Fitting a nanobody to a Roseateles PEP-CTERM protein

A tyrosine on one of the target's strands offers a binder two things at once: a flat ring to rest against and a hydroxyl for hydrogen bonding. Beside it runs a loop rich in serine and aspartate. The target is a PEP-CTERM protein-sorting domain-containing protein from Roseateles, and the binder is a nanobody.

Target sequence: MMFRKTTLALALGLASLAAQAASFNFNGQLDAGPLLGQSFSGQYSYADAALGGVGSESLSLTSFSLSFLGHNYGLADASLAPTADFQDGVFLGLSYQYASPTAQLNMTSGSFDASDAYLKYQPTSGIESSGAYAISAVPEPSSWALSLAGLLALGMLVRRRQA

Starting nanobody: EVQLVESGGGLVQAGGSLRLSCAASGFTFSDYAMGWYRQAPGKQRVVVASISDVGRIKYPDSVKGRFTISRDNAKNTVYLQMNSLKPEDTAVYYCAKIDKIYGLMEYHWGQGTQVTVSS

Modelled complex:
């Protein structure tokens, strides 16, 4: 029966999709230092189930990218494992560190929330620049809709058997 | 060793002003965020101001517009200017060095200075 096989595949697929990372974009602009006005942007993700919602928590990122001054920064470029930082379930910002012979780049979380989280760029020879960033969630594939569709399909299949 | 020494506390009438200072030593001051926290008797210690190593400042709503944090990296000192003081501002005020290590917030505290606001 095509519905039975399709329903099982959808249920298994929905279970797989339900074990997803939370994904976000960020955009910012430097507002201090010689690079004032320069933009940066990127994305990150972490495992949804890792967030407990109590106390101080730093969740390892499962993906990260940052574009700044034509340079791309990723997970493998970080000096230390980057994290998404939380206090009592409230997002504070990102922790990311990069160092090269020519510059250091840091993303640092905020104090009570992410509004004072920032990127700092420090050339080895020169003056630092910094800027805040805003976060937007990447719309997840309609995992709620997929889960509901799977449950509805299963319920319809069960009802047909009763008839 | 990290040392933070607060000064400038005291007794003041409601509506008055105080300026707190925190002299820091034992670390590269300019590399770290600093904060002022307060603790009233029987209550939790709470933040009243923070300033990042790049000068980004944050206040909770309860003190916004009345308190001003600043830092002088040349003197390894962080300040809290407190204006329009209210009796509910009565507390022990603590200077804090704020360190994020692998995403874990770690605090080093001073000994505190008493601020008492009389009506």
């Amino acid at each position: 029966m095509m519905f039975r096989k399709t329903t099982l595949a959808l249920a298994l697929g929905l279970a797989s999709l339900a074990a997803q990372a939370a994904s976000f974009n960020f955009n910012g602009q430097l507002d201090a230092g010689p690079l004032l006005g320069q933009s940066f942007s990127g994305q990150y993700s972490y495992a949804d189930a890792a967030l407990g919602g109590v106390g101080s928590e730093s969740l390892s990122l499962t993906s990260f990218s940052l574009s700044f001054l034509g340079h791309n920064y990723g997970l493998a470029d970080a000096s230390l494992a980057p994290t998404a930082d939380f206090q009592d379930g409230v997002f504070l910002g990102l922790s990311y560190q990069y160092a090269s012979p020519t510059a250091q780049l840091n993303m640092t979380s905020g104090s009570f929330d992410a509004s004072d989280a920032y990127l700092k760029y420090q050339p080895t020879s020169g003056i630092e620049s910094s800027g805040a960033y805003a976060i937007s969630a990447v719309p997840e594939p309609s995992s709620w809709a997929l889960s509901l569709a799977g449950l509805l399909a299963l319920g319809m299949l069960v009802r047909r058997r009763q008839a | 060793e990290v040392q933070l020494v607060e000064s400038g506390g005291g007794l003041v009438q409601a509506g008055g002003s105080l300026r707190l200072s925190c002299a820091a030593s034992g670390f590269t001051f300019s590399d770290y965020a600093m904060g002022w926290y307060r603790q009233a008797p029987g209550k939790q210690r709470v933040v009243v101001a923070s300033i990042s190593d790049v000068g980004r400042i944050k206040y909770p709503d309860s003190v916004k517009g009345r308190f001003t944090i600043s830092r002088d990296n040349a003197k390894n000192t962080v300040y809290l200017q407190m204006n329009s003081l209210k009796p509910e501002d009565t507390a022990v005020y603590y200077c804090a060095k704020i360190d994020k290590i692998y995403g874990l917030m770690e605090y080093h505290w001073g000994q505190g200075t008493q601020v008492t606001v009389s009506s």

The tyrosine is the target's Y118, and the loop spans S109 to A117. Numbering runs sequentially along each chain and follows no antibody scheme. At the start, the nanobody's second binding loop, CDR2, gathers around Y118, while CDR3 reaches the target's S58, L80 and S109.

All structures and binding effects here come from a computer model of the interface, and none is measured. A script chooses the substitutions, and each trial is compared with the reference, the best design so far.

Trial 1. Problem: What does A33→F do in the binder's CDR1? Solution: Predicted affinity rises, and this design becomes the reference. Alanine has no steady contact with the target, whereas phenylalanine lies against the target's T108, G110, S111 and Y118. The ring probably fills space that a methyl group cannot reach. Elsewhere, the binder's L104 gains contact with target S58, while binder S52 eases away from Y118.

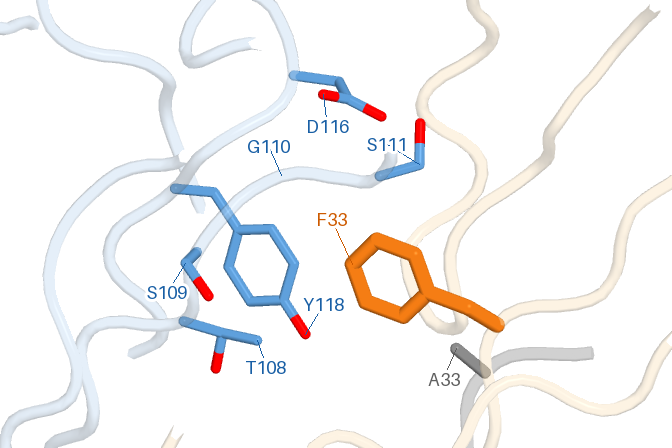
A33→F, with the old side chain in gray, the new one in orange, and target residues including T108, G110, S111 and Y118 in blue. These views use one predicted model apiece and draw its polar contacts as dashes; the text goes by what most predictions agree on, which may be fewer bonds.

Trial 2. Problem: How does S50→Y fare in the binder's CDR2? Solution: The design ranks better, and the substitution is carried forward. Serine's hydrogen bond to target S111 gives way to tyrosine resting against the same residue. Other contacts shift too: binder F33 loses touch with target G110 and S111, and binder Y102 gains a hydrogen bond to the backbone of target A81. These exchanges leave no single clear cause for the gain.

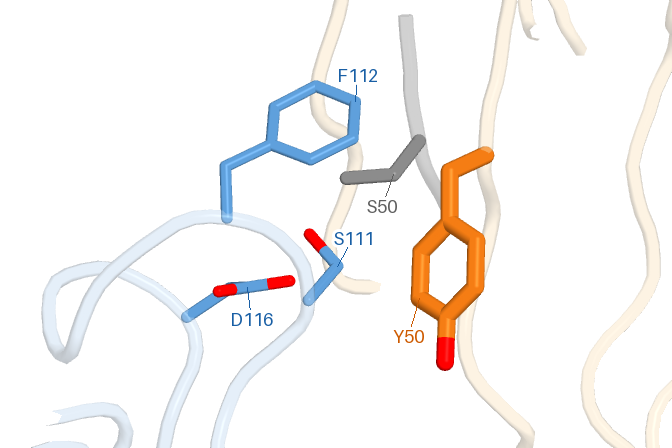
S50→Y beside the target's S111, F112 and D116.

Trial 3. Problem: What follows from K58→N, also in CDR2? Solution: The nanobody is predicted to bind better, giving a new reference. Lysine forms a salt bridge with target D113 and a hydrogen bond with S115. Asparagine gives up the charge but hydrogen bonds to the target's S111, D113, S115 and D116, while staying against F112. A compact amide, able both to donate and to accept hydrogen bonds, seems well matched to this polar loop.

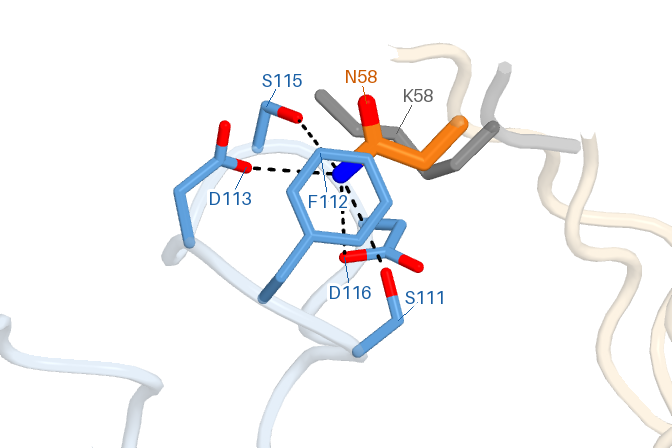
K58→N with the target's S111, F112, D113, S115 and D116.

Trial 4. Problem: What is the effect of V54→R in the binder's CDR2? Solution: Predicted affinity falls sharply, so the reference stands. Valine nestles against the target's Y118, K120 and S130. With arginine, the model cannot place the nanobody reliably, so there are no new contacts to read. A long, positive side chain may be both crowded here and repelled by K120.

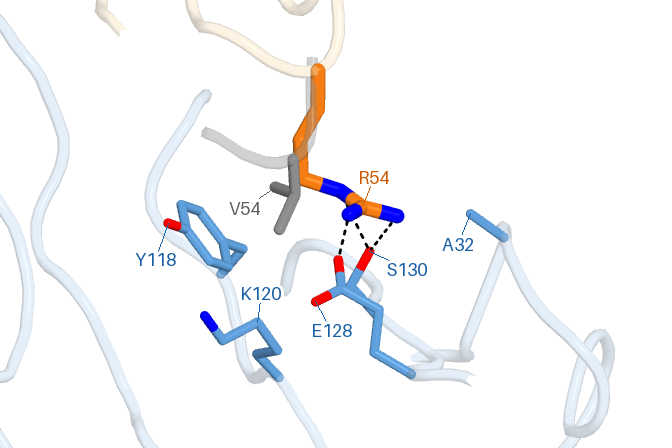
V54→R near the target's Y118, K120, E128 and S130.

Trial 5. Problem: How does the design respond to K100→V in CDR3? Solution: It is far less likely to bind, by the model, and lysine stays. That lysine lies along target T108 and S109, hydrogen bonding to S109 and the backbone of G110. The variant has no dependable predicted arrangement, but valine is short and has no polar side-chain group, so it presumably cannot replace those bonds.

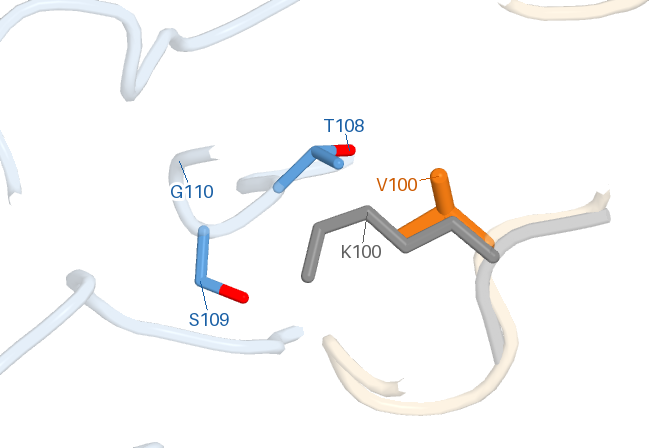
K100→V laid onto the earlier design's pose, with the target's T108, S109 and G110.

Trial 6. Problem: What happens with S52→M in the binder's CDR2? Solution: This substitution is predicted to weaken binding greatly and is dropped. Serine only grazes target Y118, and the methionine variant's placement is uncertain. A light contact need not mean spare room: the longer side chain may have nowhere to go.

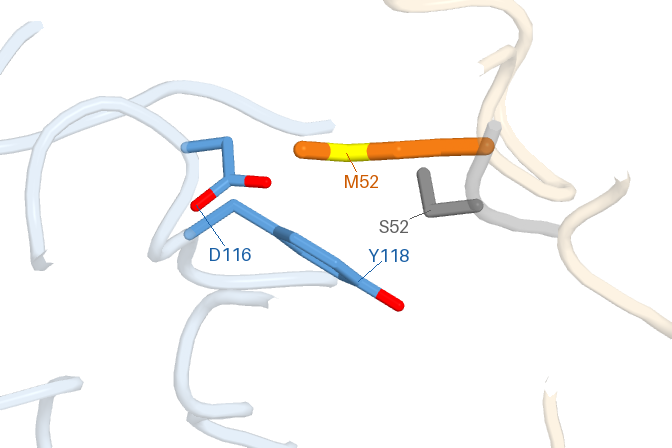
S52→M beside the target's D116 and Y118.

Trial 7. Problem: What about S52→I at the same position? Solution: It ranks far worse, and the reference keeps serine. Again, a faint contact with target Y118 gives way to a complex the model cannot settle. Flexible methionine and branched isoleucine fare alike, suggesting that this position needs smallness, polarity or both.

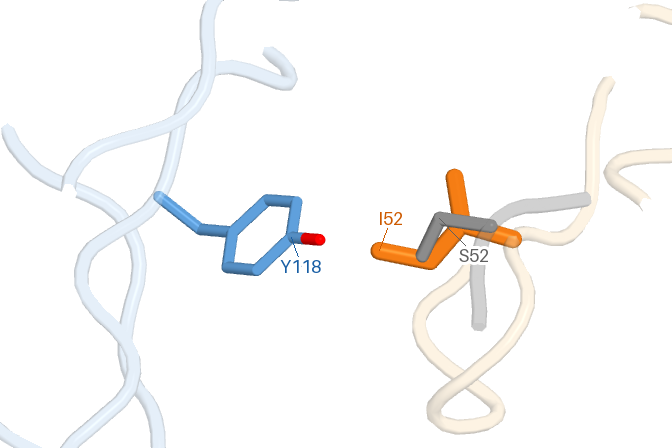
S52→I next to the target's Y118.

Trial 8. Problem: Where does N58→V in CDR2 leave the design? Solution: Predicted affinity falls a long way, so asparagine remains. Valine still touches the target's F112 and D116, but the hydrogen bonds to S111, D113, S115 and D116 disappear. Binder G103 also loses its backbone bond to target S58. Nonpolar contact alone appears insufficient here, perhaps because it covers polar groups without giving them a partner.

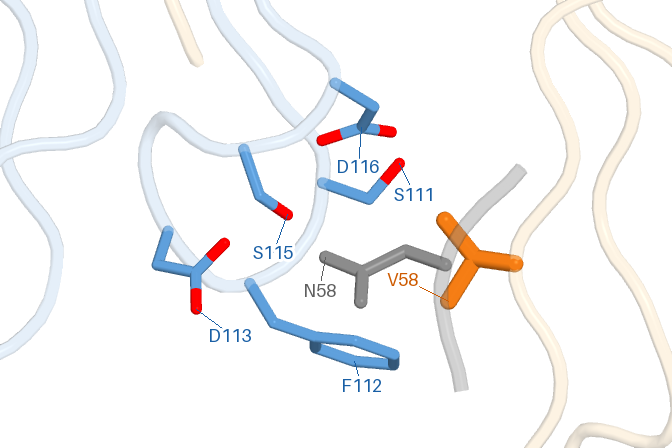
N58→V with the target's S111, F112, D113, S115 and D116.

Trial 9. Problem: What does G103→P do in the binder's CDR3? Solution: The variant is predicted to bind much worse and is set aside. Glycine's backbone hydrogen bonds to the target's S56, S58 and D85, whereas proline merely brushes S58. Proline lacks a backbone NH and restricts how the chain bends, and either feature could spoil the fit against these target strands.

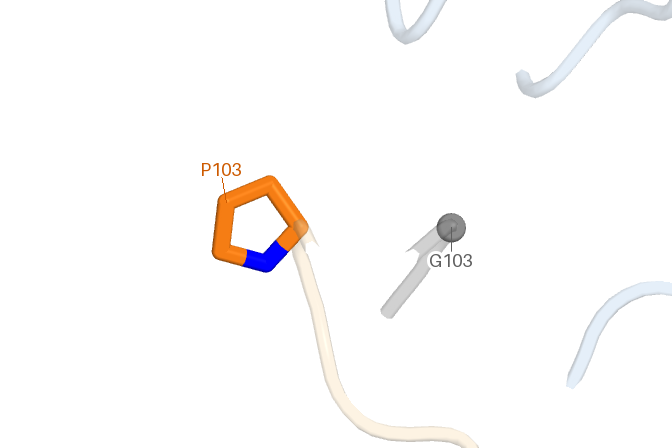
G103→P with the old binder laid onto the new pose and no target residue close enough to be drawn.

Trial 10. Problem: How do Y50→S in CDR2 and D99→G in CDR3 fare together? Solution: Predicted affinity rises, and both enter the reference. Serine restores the hydrogen bond to target S111 in place of tyrosine's surface contact. Binder F33 regains target G110 and S111, while binder N58 loses its bond to S111.

Position 99 has no steady target contact before or after, though its neighbor K100 gains a bond to the backbone of target S109. Glycine might relax CDR3 or remove an unfavorable charge, but neither substitution is tested alone in this background, so neither can take the credit.

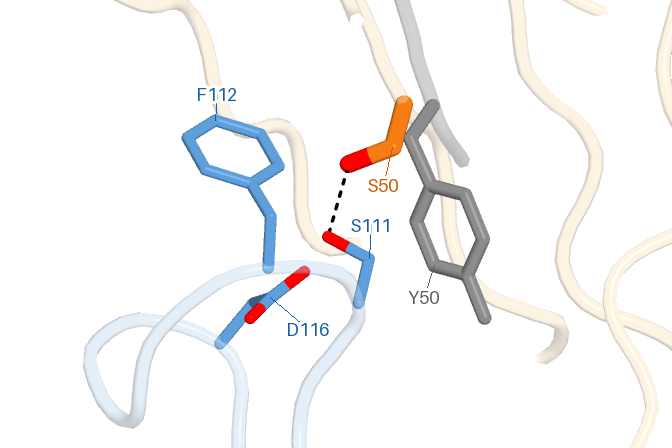
Y50→S beside the target's S111, F112 and D116.

Trial 11. Problem: What comes of N58→W in the binder's CDR2? Solution: The design ranks about the same, and the reference is unchanged. Tryptophan keeps the contacts with target F112 and D116 and the hydrogen bond to D113, loses the bond to S115, and adds contact with S111. There is evidently room for bulk. Like lysine and asparagine, and unlike valine, tryptophan offers D113 a polar partner, which may be why it is tolerated.

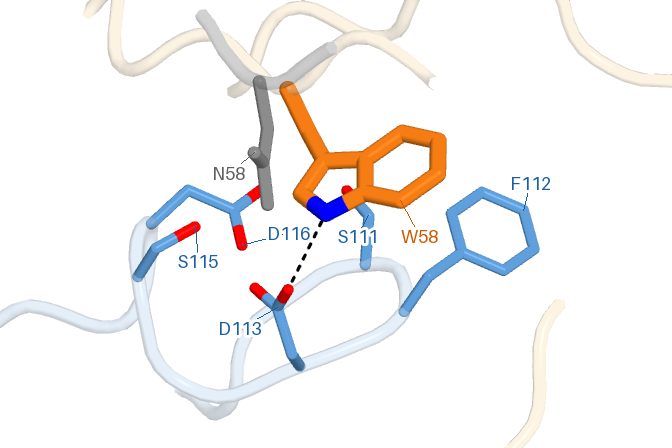
N58→W with the target's S111, F112, D113, S115 and D116.

Trial 12. Problem: How does M105→I play out in CDR3? Solution: Predicted affinity holds roughly level, and methionine stays. Both residues touch target L92 and hydrogen bond through their backbone to target S56. Isoleucine trades other contact with S56 for contact with target Q87. Either hydrophobic side chain seems adequate while the backbone bond persists.

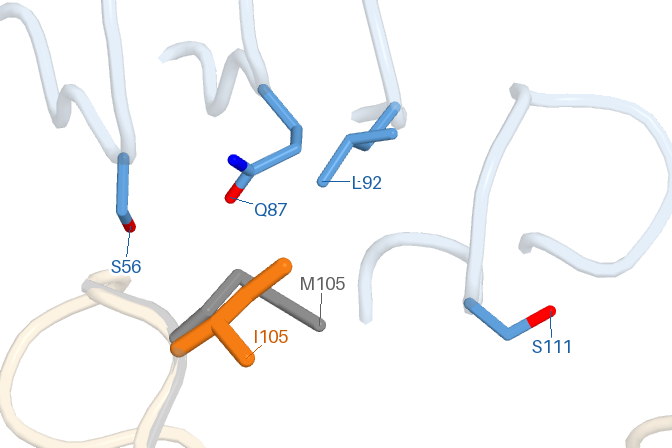
M105→I among the target's S56, Q87, L92 and S111.

Trial 13. Problem: What is the effect of R56→Y in the binder's CDR2? Solution: The variant is about as likely to bind, by the model, so the reference keeps arginine. The salt bridge to target D31 becomes a hydrogen bond, and tyrosine also bonds to the backbone of target G131 and A132. Both side chains lie against the target's D116 and Y118. The new bonds plausibly offset the lost charge pairing.

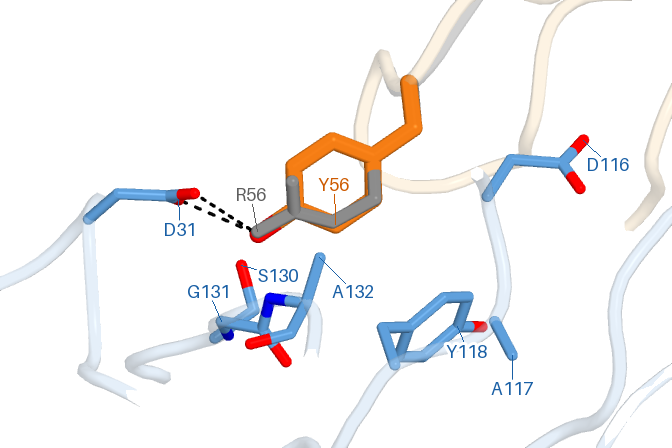
R56→Y with target residues including D31, D116, Y118, G131 and A132.

Trial 14. Problem: What happens with D53→Y, also in CDR2? Solution: The design ranks far worse, and aspartate is retained. Aspartate hydrogen bonds to target Y118 and forms a salt bridge with target K120, while the tyrosine variant yields no trustworthy complex. A large neutral ring probably cannot stand in for a short acid at this spot.

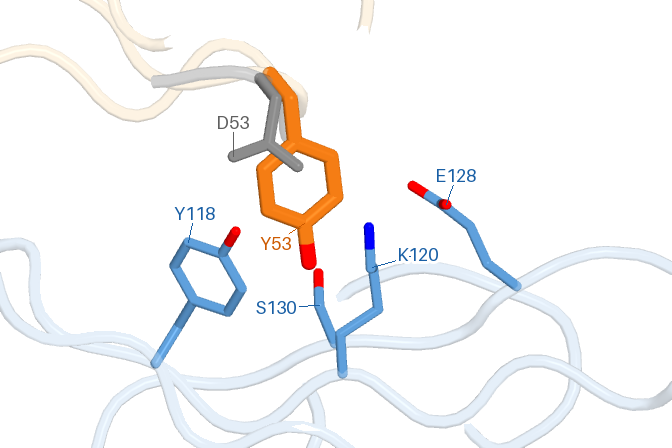
D53→Y laid onto the earlier design's pose, with the target's Y118, K120, E128 and S130.

Trial 15. Problem: What do N58→D in CDR2 and K100→I in CDR3 do together? Solution: They are predicted to weaken binding severely, and neither is kept. In the reference, binder N58 bonds to target D113 and S115, and binder K100 to target S109 and G110. The variant's contacts are too uncertain to describe. Aspartate could be repelled by the target's D113 and D116, and isoleucine may share valine's shortcomings at position 100, but the two effects cannot be separated.

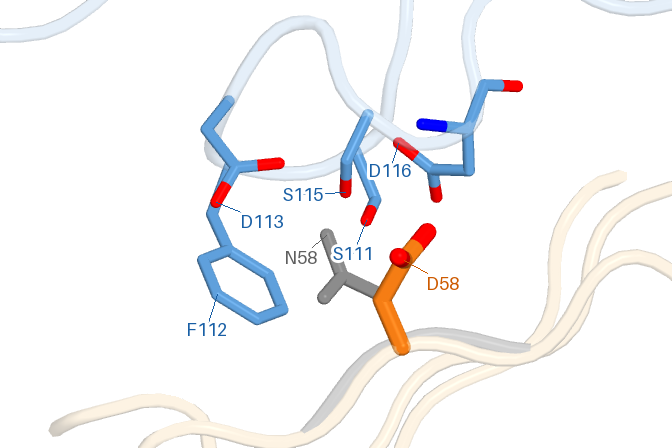
N58→D laid onto the earlier design's pose, with the target's S111, F112, D113, S115 and D116.

Trial 16. Problem: How does F33→H fare in the binder's CDR1? Solution: Predicted affinity falls steeply, and phenylalanine stays. Histidine makes a hydrogen bond to target Y118 but gives up the broad contact across T108, G110, S111 and Y118. Binder K100 also loses its bond to the backbone of target S109. Covering this patch appears to matter more than adding a polar bond.

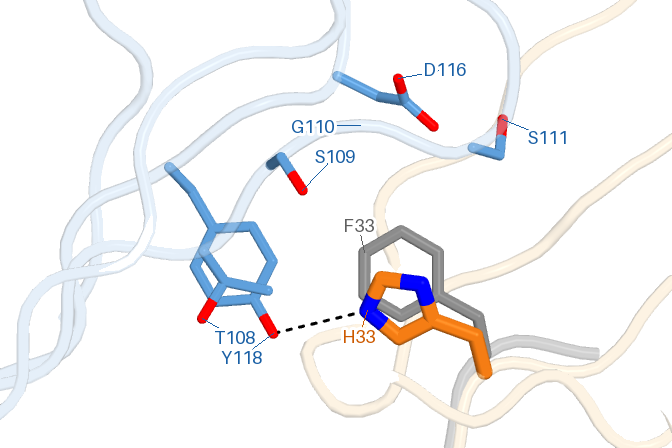
F33→H with target residues including T108, G110, S111 and Y118.

The best design overall is the one from trial 10, which ranks far better than the start and has a confidently predicted interface. It carries A33→F, K58→N and D99→G, with position 50 back at serine.

Final nanobody: EVQLVESGGGLVQAGGSLRLSCAASGFTFSDYFMGWYRQAPGKQRVVVASISDVGRINYPDSVKGRFTISRDNAKNTVYLQMNSLKPEDTAVYYCAKIGKIYGLMEYHWGQGTQVTVSS

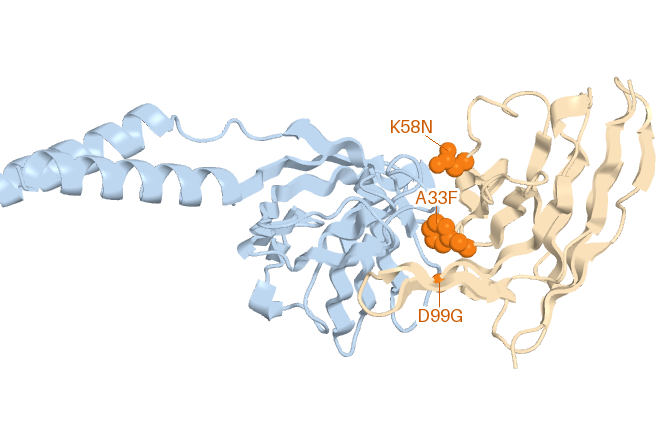
The whole final complex, with the target in pale blue, the binder in pale orange and the side chains that differ from the start as orange spheres.

So what does this target want? Around its Y118, the predictions favor a binder with a nonpolar ring at 33, a small serine at 52, an aspartate at 53 to pair with target K120, and a compact valine at 54. Along the target's polar loop, they favor lysine at binder position 100 and a hydrogen bond donor at 58, where asparagine and tryptophan do about equally well. In CDR3, they favor keeping glycine at 103, while glycine at 99 is supported only together with serine at 50 in CDR2.

There is latitude at binder position 56, which accepts arginine or tyrosine opposite target D31, and at 105, which accepts methionine or isoleucine. The predictions argue against histidine at 33, larger hydrophobic residues at 52, tyrosine at 53, arginine at 54 and proline at 103, and against replacing the hydrogen bonding side chains at 58 and 100 with short nonpolar ones.